Designing an antibody against a DUF2795 domain-containing protein

The target is a DUF2795 domain-containing protein from Actinomycetes: MIASWTSVQPFPHVRVELSIVTVTRIEIADAVEDAFDAPPASKEDLLAWATANSARVEVLETLGRLPDTSFRSLRELWAHLSGVPVGD

The starting antibody Fv, numbered sequentially along each chain: VH: QVQLKESGPGLVAPSQSLSITCTVSGFSITKYDVHWVRQPPGKGLEWLGMMDDDGEESYNSALKSRLSISKDNSKSQVFLKMNSLQTDDTAMYYCASNRRELTLSFMYWGQGTSVTVSS VL: DIVMTQSPSSLAMSVGQKVTMNCKSSQSLLDSDDDDIEDAWYQQKPGQSPKLLIYFASIPRSGVPDRFIGSGSGTDFTLTISSVEAEDLADYFCQQSSFDSSTFGGGTKVEIK

Structure prediction before any mutation:
Amino acid sequence: MIASWTSVQPFPHVRVELSIVTVTRIEIADAVEDAFDAPPASKEDLLAWATANSARVEVLETLGRLPDTSFRSLRELWAHLSGVPVGD
Amino acid sequence: QVQLKESGPGLVAPSQSLSITCTVSGFSITKYDVHWVRQPPGKGLEWLGMMDDDGEESYNSALKSRLSISKDNSKSQVFLKMNSLQTDDTAMYYCASNRRELTLSFMYWGQGTSVTVSS
Amino acid sequence: DIVMTQSPSSLAMSVGQKVTMNCKSSQSLLDSDDDDIEDAWYQQKPGQSPKLLIYFASIPRSGVPDRFIGSGSGTDFTLTISSVEAEDLADYFCQQSSFDSSTFGGGTKVEIK
Repeated sequence: MIASWTSVQPFPHVRVELSIVTVTRIEIADAVEDAFDAPPASKEDLLAWATANSARVEVLETLGRLPDTSFRSLRELWAHLSGVPVGD
Repeated sequence: QVQLKESGPGLVAPSQSLSITCTVSGFSITKYDVHWVRQPPGKGLEWLGMMDDDGEESYNSALKSRLSISKDNSKSQVFLKMNSLQTDDTAMYYCASNRRELTLSFMYWGQGTSVTVSS
Repeated sequence: DIVMTQSPSSLAMSVGQKVTMNCKSSQSLLDSDDDDIEDAWYQQKPGQSPKLLIYFASIPRSGVPDRFIGSGSGTDFTLTISSVEAEDLADYFCQQSSFDSSTFGGGTKVEIK
């Protein structure tokens, strides 16, 4: 019987919400708007900024649907993310 | 919580000027555009003009000689001034807002303030 | 100077019927291949402020029931209520918006008989 480790998972249990909050354009913008302080921003840049801003996995997955190209502005993202609502 | 609230004089005499204040909370008017829209009783919506996030204004071309829009970022307020009021300027006056990077559609609306132009 | 012509000006429908209203712009909104010109629909119930219902011609705002369907492009835009409910009694307005101007259609009054 292995009784213990000295290392502990940072999150010994994870509570999963039974409902998933829809990703919104507001949430994406909050995660990545700083990437456009020095345009253009590549898809890799957007993912890096969203990660640095602790964006939830659903935001990262949504950004993953973007083509591997560079974007001149936030507004250029929306043609590739049709169906993502603006939000509240 | 996003909120917009219009404050105006209620009753104005003909030929006088109208001043209405839109006070916002829950967003920064340095990131959001604020629009003015009016609606005469029983009629449709008429866009009057806007103050954008960068501090540039634009106006309905038919009304622009009578309109002035300004803002005070520190107070989160946008101001509408309309000169030379006539009785057909009687309307509900709304402010509304959008974040242009996300949509040009008006996401948030105030409750409106009623303005009656009468002697 | 874009004019939005909305039709019909009014209609009355029974619960469960399909409602269709149209908006035509005086200039194509496709002539800009960019994101700078948008079409939207607003609902205004009696005594209330307008509420954004549909933006980008076809995307419903959060909380908008599935029966509300926006469609169209270019100069022709349609709002459909697939099966109208009593609570859909309202005025409906289409709108075009650009970075420096906006124009509303004349409105469609929907009554439930």

Every structure and binding effect described here is a computational prediction, not a measurement.

1. Heavy-chain D54G with light-chain D31Y/I59N is predicted to make little difference. Neither heavy-chain 54 nor light-chain 31 steadily touches the target, before or after. Light-chain Ile59 only grazes target Arg25, Gly83 and Pro85, and Asn grazes just Arg25. Light-chain Tyr55 also leaves target Pro85, apparently at little cost. The starting design stays.

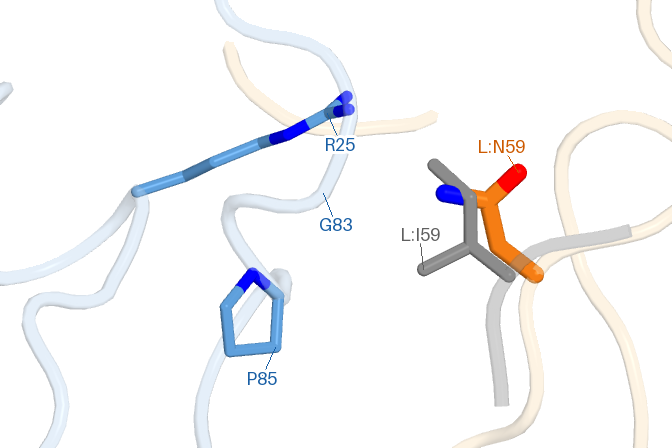
Light-chain I59N near target Arg25, Gly83 and Pro85, with the old side chain gray, the new one orange and target residues blue. Here and below, any dashes link polar atoms that lie close in one sampled model; the text counts only contacts that most of the models share.

2. Light-chain D35Y is predicted to be harmless, but no better. Tyr keeps this CDR-L1 position's backbone hydrogen bond to target Arg75, which needs no particular side chain. Its added packing against target Ala79 brings no clear gain, and the swap is not kept.

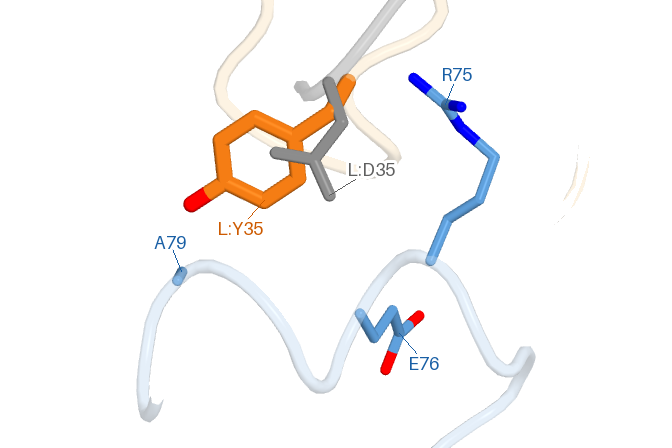
Light-chain D35Y beside target Arg75, Glu76 and Ala79.

3. The calculation disfavors heavy-chain L102P/Y108D with light-chain S62K. No reliable binding arrangement emerges, so only the old contacts offer clues. Heavy-chain Leu102, in CDR-H3, nestles against target Arg25, Ile26, Trp78 and Val86, while heavy-chain Tyr108 holds target Asp88, which light-chain Ser62 merely brushes. Proline may distort the loop and Asp may repel that acid.

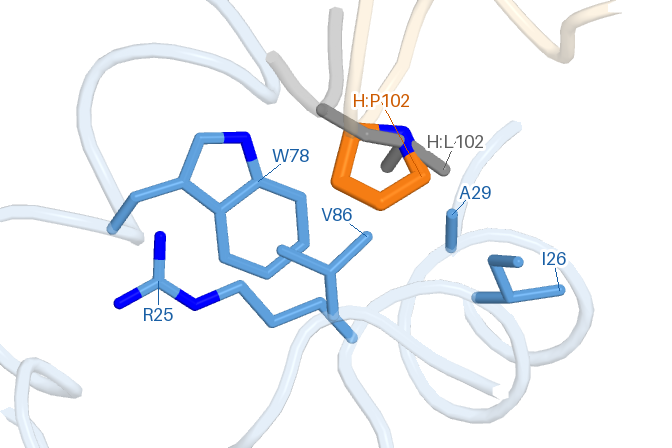
Heavy-chain L102P with target Arg25, Ile26, Ala29, Trp78 and Val86.

4. Heavy-chain N98L/M107P with light-chain R61Y is predicted to be harmful. Heavy-chain Met107 rests on target Val86, whereas Pro does not, and the other swapped positions make no steady contact. The antibody shifts, gaining hydrogen bonds elsewhere but pulling heavy-chain Thr103 off Val86 too. Uncovering this hydrophobic residue may be the cost.

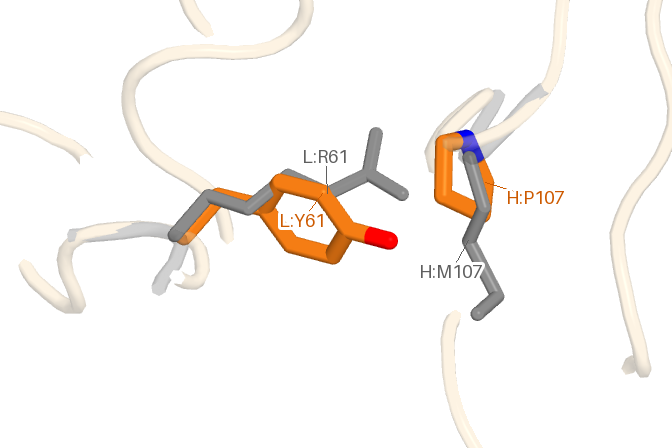
Heavy-chain M107P and light-chain R61Y, with the old binder laid onto the new pose.

5. Heavy-chain L104N with light-chain Y55F/F99Y is disfavored by the calculation. At light-chain framework position 55, Phe still meets target Val86 but lacks the hydroxyl for Tyr's hydrogen bond to its backbone. The other swaps, both more polar, give up packing against target Arg75. Either loss could matter.

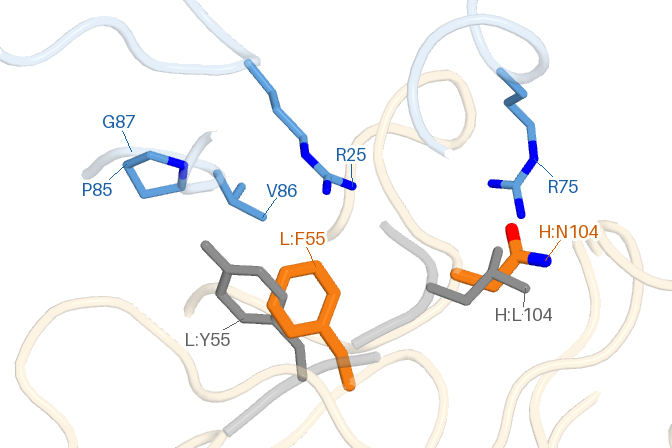
Light-chain Y55F and heavy-chain L104N with target Arg25, Arg75, Pro85, Val86 and Gly87.

6. Heavy-chain R99Y/R100Q/L102Y is predicted to be very harmful, and the antibody cannot be placed with confidence. Heavy-chain Arg99 forms salt bridges with target Asp30 and Glu33, which neutral Tyr cannot replace. Tyr may also be too bulky for position 102. Heavy-chain Arg100 bonds to target Arg75 through its backbone, so its side chain is a weaker suspect.

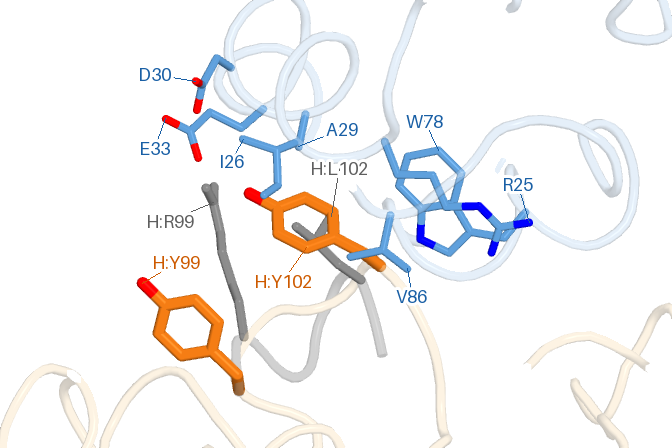
Heavy-chain L102Y and R99Y with target Arg25, Ile26, Asp30, Glu33, Trp78 and Val86.

7. The calculation strongly disfavors heavy-chain R99K with light-chain D35N/Y55K, and yields no trustworthy complex. Lys retains heavy-chain Arg99's charge but lacks the broad guanidinium group suited to bridging target Asp30 and Glu33. Light-chain Lys55 trades a ring that covers target Pro85 and Val86 for a charge. The blame cannot be divided.

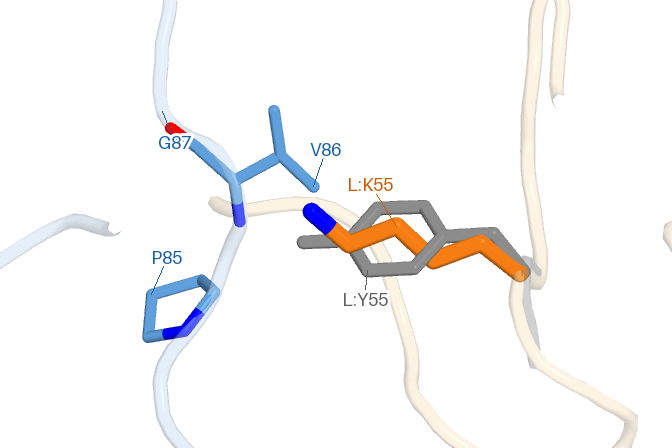
Light-chain Y55K, laid onto the earlier design's pose, near target Pro85, Val86 and Gly87.

8. Heavy-chain K31N with light-chain Y55N/R61Y is predicted to be harmful. Heavy-chain Lys31's salt bridge to target Glu33 disappears, and heavy-chain Glu101 now lies near that like charge. Light-chain Asn55 hardly reaches target Val86. Light-chain Tyr61 packs there instead, but apparently does not make up for the losses.

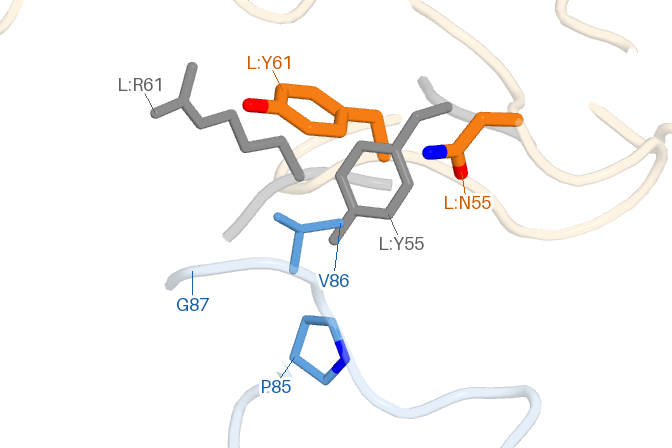
Light-chain Y55N and R61Y near target Pro85, Val86 and Gly87.

9. Heavy-chain N98F/M107F with light-chain D34S is favored by the calculation and becomes the best design so far. Heavy-chain Phe107 keeps Met's contact with target Val86, perhaps offering a firmer hydrophobic surface. The other swaps make no steady contact. Heavy-chain Leu102 gains a backbone hydrogen bond to target Arg25, while light-chain Asp35 and Glu38 release target Arg75. No single swap can claim the gain.

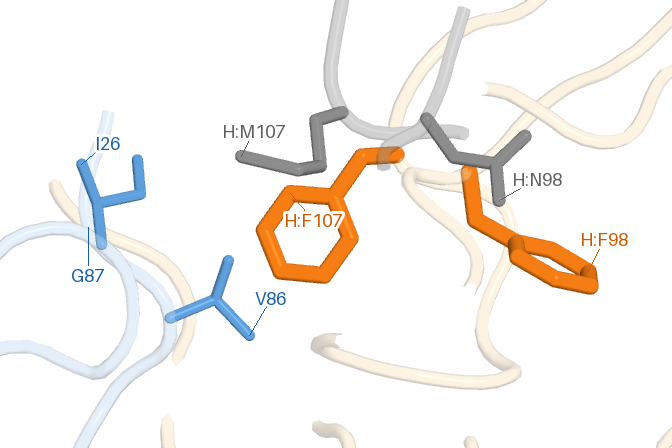
Heavy-chain M107F and N98F with target Ile26, Val86 and Gly87.

10. Heavy-chain L102W is predicted to be very harmful. Trp keeps the backbone bond to target Arg25 and still touches target Ile26 and Val86, but loses Leu's packing against Arg25 and Trp78. Heavy-chain Arg99 also loses its salt bridge to target Glu33. The large ring probably fits poorly and displaces its neighbours.

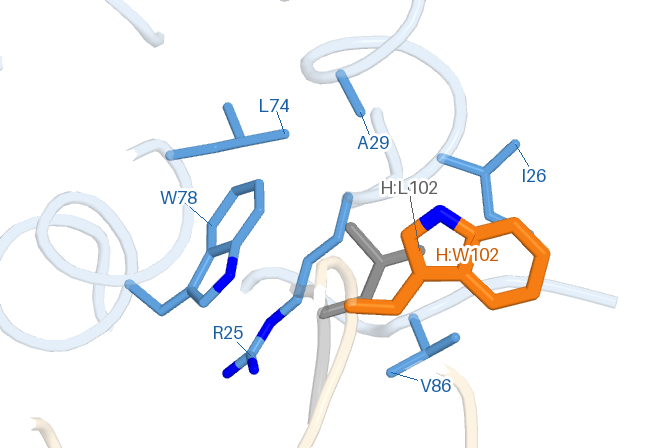
Heavy-chain L102W among target Arg25, Ile26, Ala29, Leu74, Trp78 and Val86.

11. Heavy-chain F107P with light-chain S34D/R61Y is strongly disfavored. As in design 4, heavy-chain Pro107 leaves target Val86 and the antibody shifts. Light-chain Asp34 only skims target Arg72, and light-chain Tyr61 skims target Gly87 and Asp88. Proline is a plausible culprit, though both designs also carry R61Y.

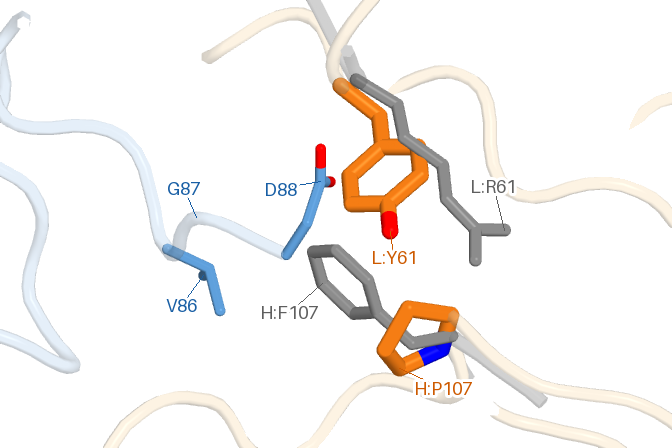
Heavy-chain F107P and light-chain R61Y near target Val86, Gly87 and Asp88.

12. The calculation strongly disfavors light-chain Y55W, leaving the binding arrangement uncertain. Tyr both packs against target Val86 and hydrogen bonds to its backbone. Trp is aromatic too, but it is wider and carries its donor elsewhere, so it probably cannot do both jobs.

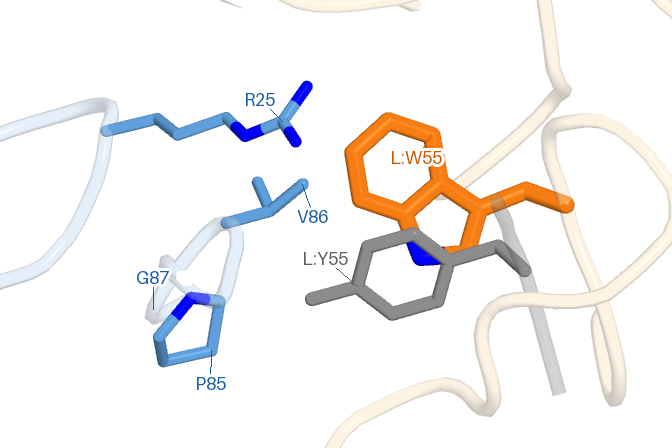
Light-chain Y55W with target Arg25, Pro85, Val86 and Gly87.

13. Heavy-chain D52W is predicted to be very helpful and joins the best design so far. Neither residue at this CDR-H2 position steadily touches the target, so the effect seems indirect. Heavy-chain Glu101 gains a hydrogen bond to target Leu74's backbone, and heavy-chain Leu102 trades target Val86 for Ala29 and Leu74, while heavy-chain Arg100 loses its bond to target Arg75. Trp may brace CDR-H3, but the contacts do not establish this.

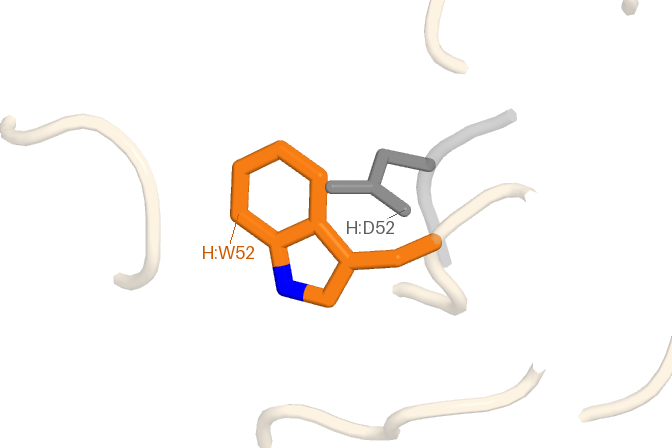
Heavy-chain D52W, with the old binder laid onto the new pose.

14. Heavy-chain T103P/Y108S with light-chain D35W is predicted to be very harmful. Heavy-chain Pro103 still meets target Val86, light-chain Trp35 still meets target Ala79, and heavy-chain Ser108 forfeits only a faint touch on target Asp88. However, the antibody moves, and heavy-chain Leu102 loses its backbone bond to target Arg25 and its packing against Ala29 and Leu74. The adjacent proline may bend the loop unfavorably.

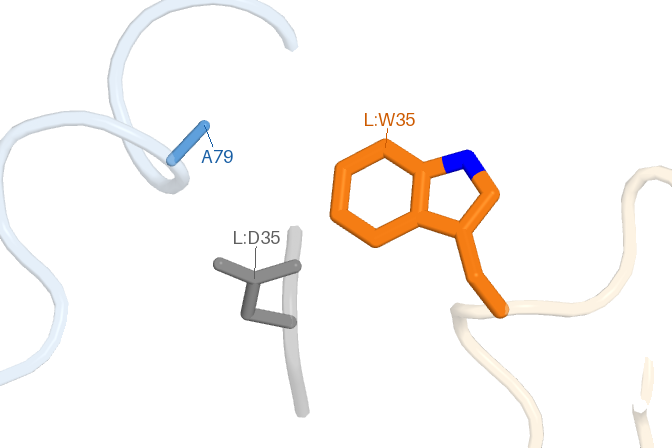
Light-chain D35W near target Ala79, with the old binder laid onto the new pose.

15. Heavy-chain R99K/T103F/F107S is strongly disfavored, with no dependable model of the complex. Lys again replaces the Arg that pairs with target Asp30 and Glu33. Both other positions pack against target Val86, where Phe103 may crowd and Ser107 may fall short.

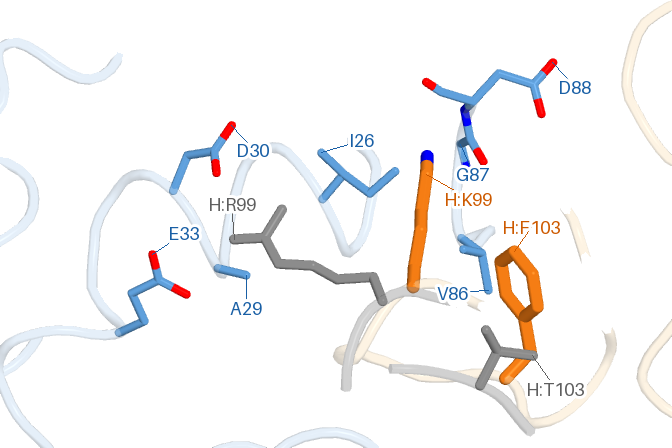
Heavy-chain R99K and T103F, laid onto the earlier design's pose, near target Asp30, Glu33 and Val86.

16. Light-chain Y55E is predicted to be very harmful. Glu forms a salt bridge with target Arg25 but abandons both the packing and the backbone hydrogen bond at target Val86. Heavy-chain Glu101 and Leu102 also come off target Leu74. An attractive charge pair seems a poor substitute for Tyr's fit.

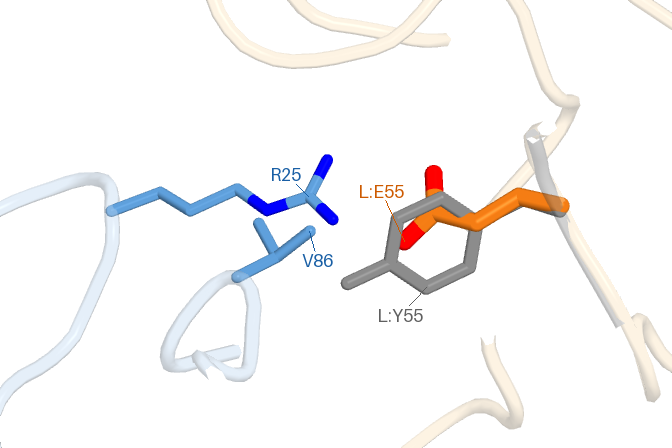
Light-chain Y55E near target Arg25 and Val86, with the old binder laid onto the new pose.

17. The calculation favors heavy-chain I29L/E101Q with light-chain D39L, and these swaps are kept. Heavy-chain Gln101 preserves Glu's contacts with target Leu74 and Trp78, adding packing against target Arg75 and a hydrogen bond to its backbone. An amide can donate to backbone carbonyls, which a charged carboxylate cannot. Heavy-chain Phe107 also reaches target Asp88, while the light chain leaves target Ala79. Neither new Leu steadily touches the target, but either could contribute indirectly.

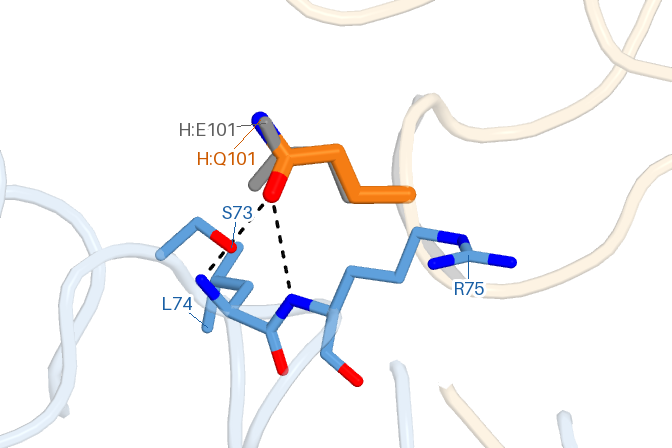
Heavy-chain E101Q beside target Ser73, Leu74 and Arg75.

Design 17 is the best overall, with a confidently modelled interface, and the calculation strongly favors it over the start. It carries heavy-chain I29L/D52W/N98F/E101Q/M107F and light-chain D34S/D39L.

Its sequence is: VH: QVQLKESGPGLVAPSQSLSITCTVSGFSLTKYDVHWVRQPPGKGLEWLGMMWDDGEESYNSALKSRLSISKDNSKSQVFLKMNSLQTDDTAMYYCASFRRQLTLSFFYWGQGTSVTVSS VL: DIVMTQSPSSLAMSVGQKVTMNCKSSQSLLDSDSDDIELAWYQQKPGQSPKLLIYFASIPRSGVPDRFIGSGSGTDFTLTISSVEAEDLADYFCQQSSFDSSTFGGGTKVEIK

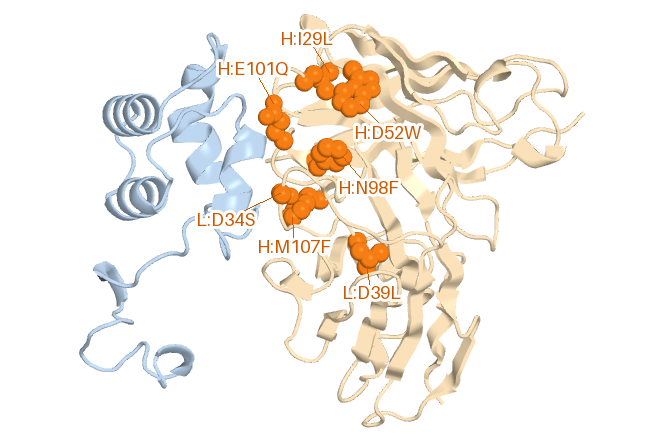
The final complex, with the target pale blue, the binder pale orange and side chains that differ from the start as orange spheres.

For this target, the predictions favor a compact hydrophobic Leu at heavy-chain 102, against target Arg25, Ile26, Ala29 and Trp78. They favor Tyr at light-chain 55, packing against target Val86 and bonding to its backbone. Single swaps support both choices. Behind the interface, they favor Trp at heavy-chain 52.

Evidence from combined swaps is less certain. It points to heavy-chain Arg99 and Lys31 facing target Asp30 and Glu33, heavy-chain Gln101 along the backbone of target Leu74 and Arg75, and heavy-chain Thr103 and Phe107 covering Val86. In the final model, light-chain Asp33, Asp36 and Arg61 also complement the charges of target Arg75, Arg25 and Asp88, respectively.

The predictions argue against Trp at heavy-chain 102 and against replacing light-chain Tyr55. More tentatively, they discourage proline at heavy-chain 102, 103 or 107, and giving up heavy-chain Arg99, even for Lys.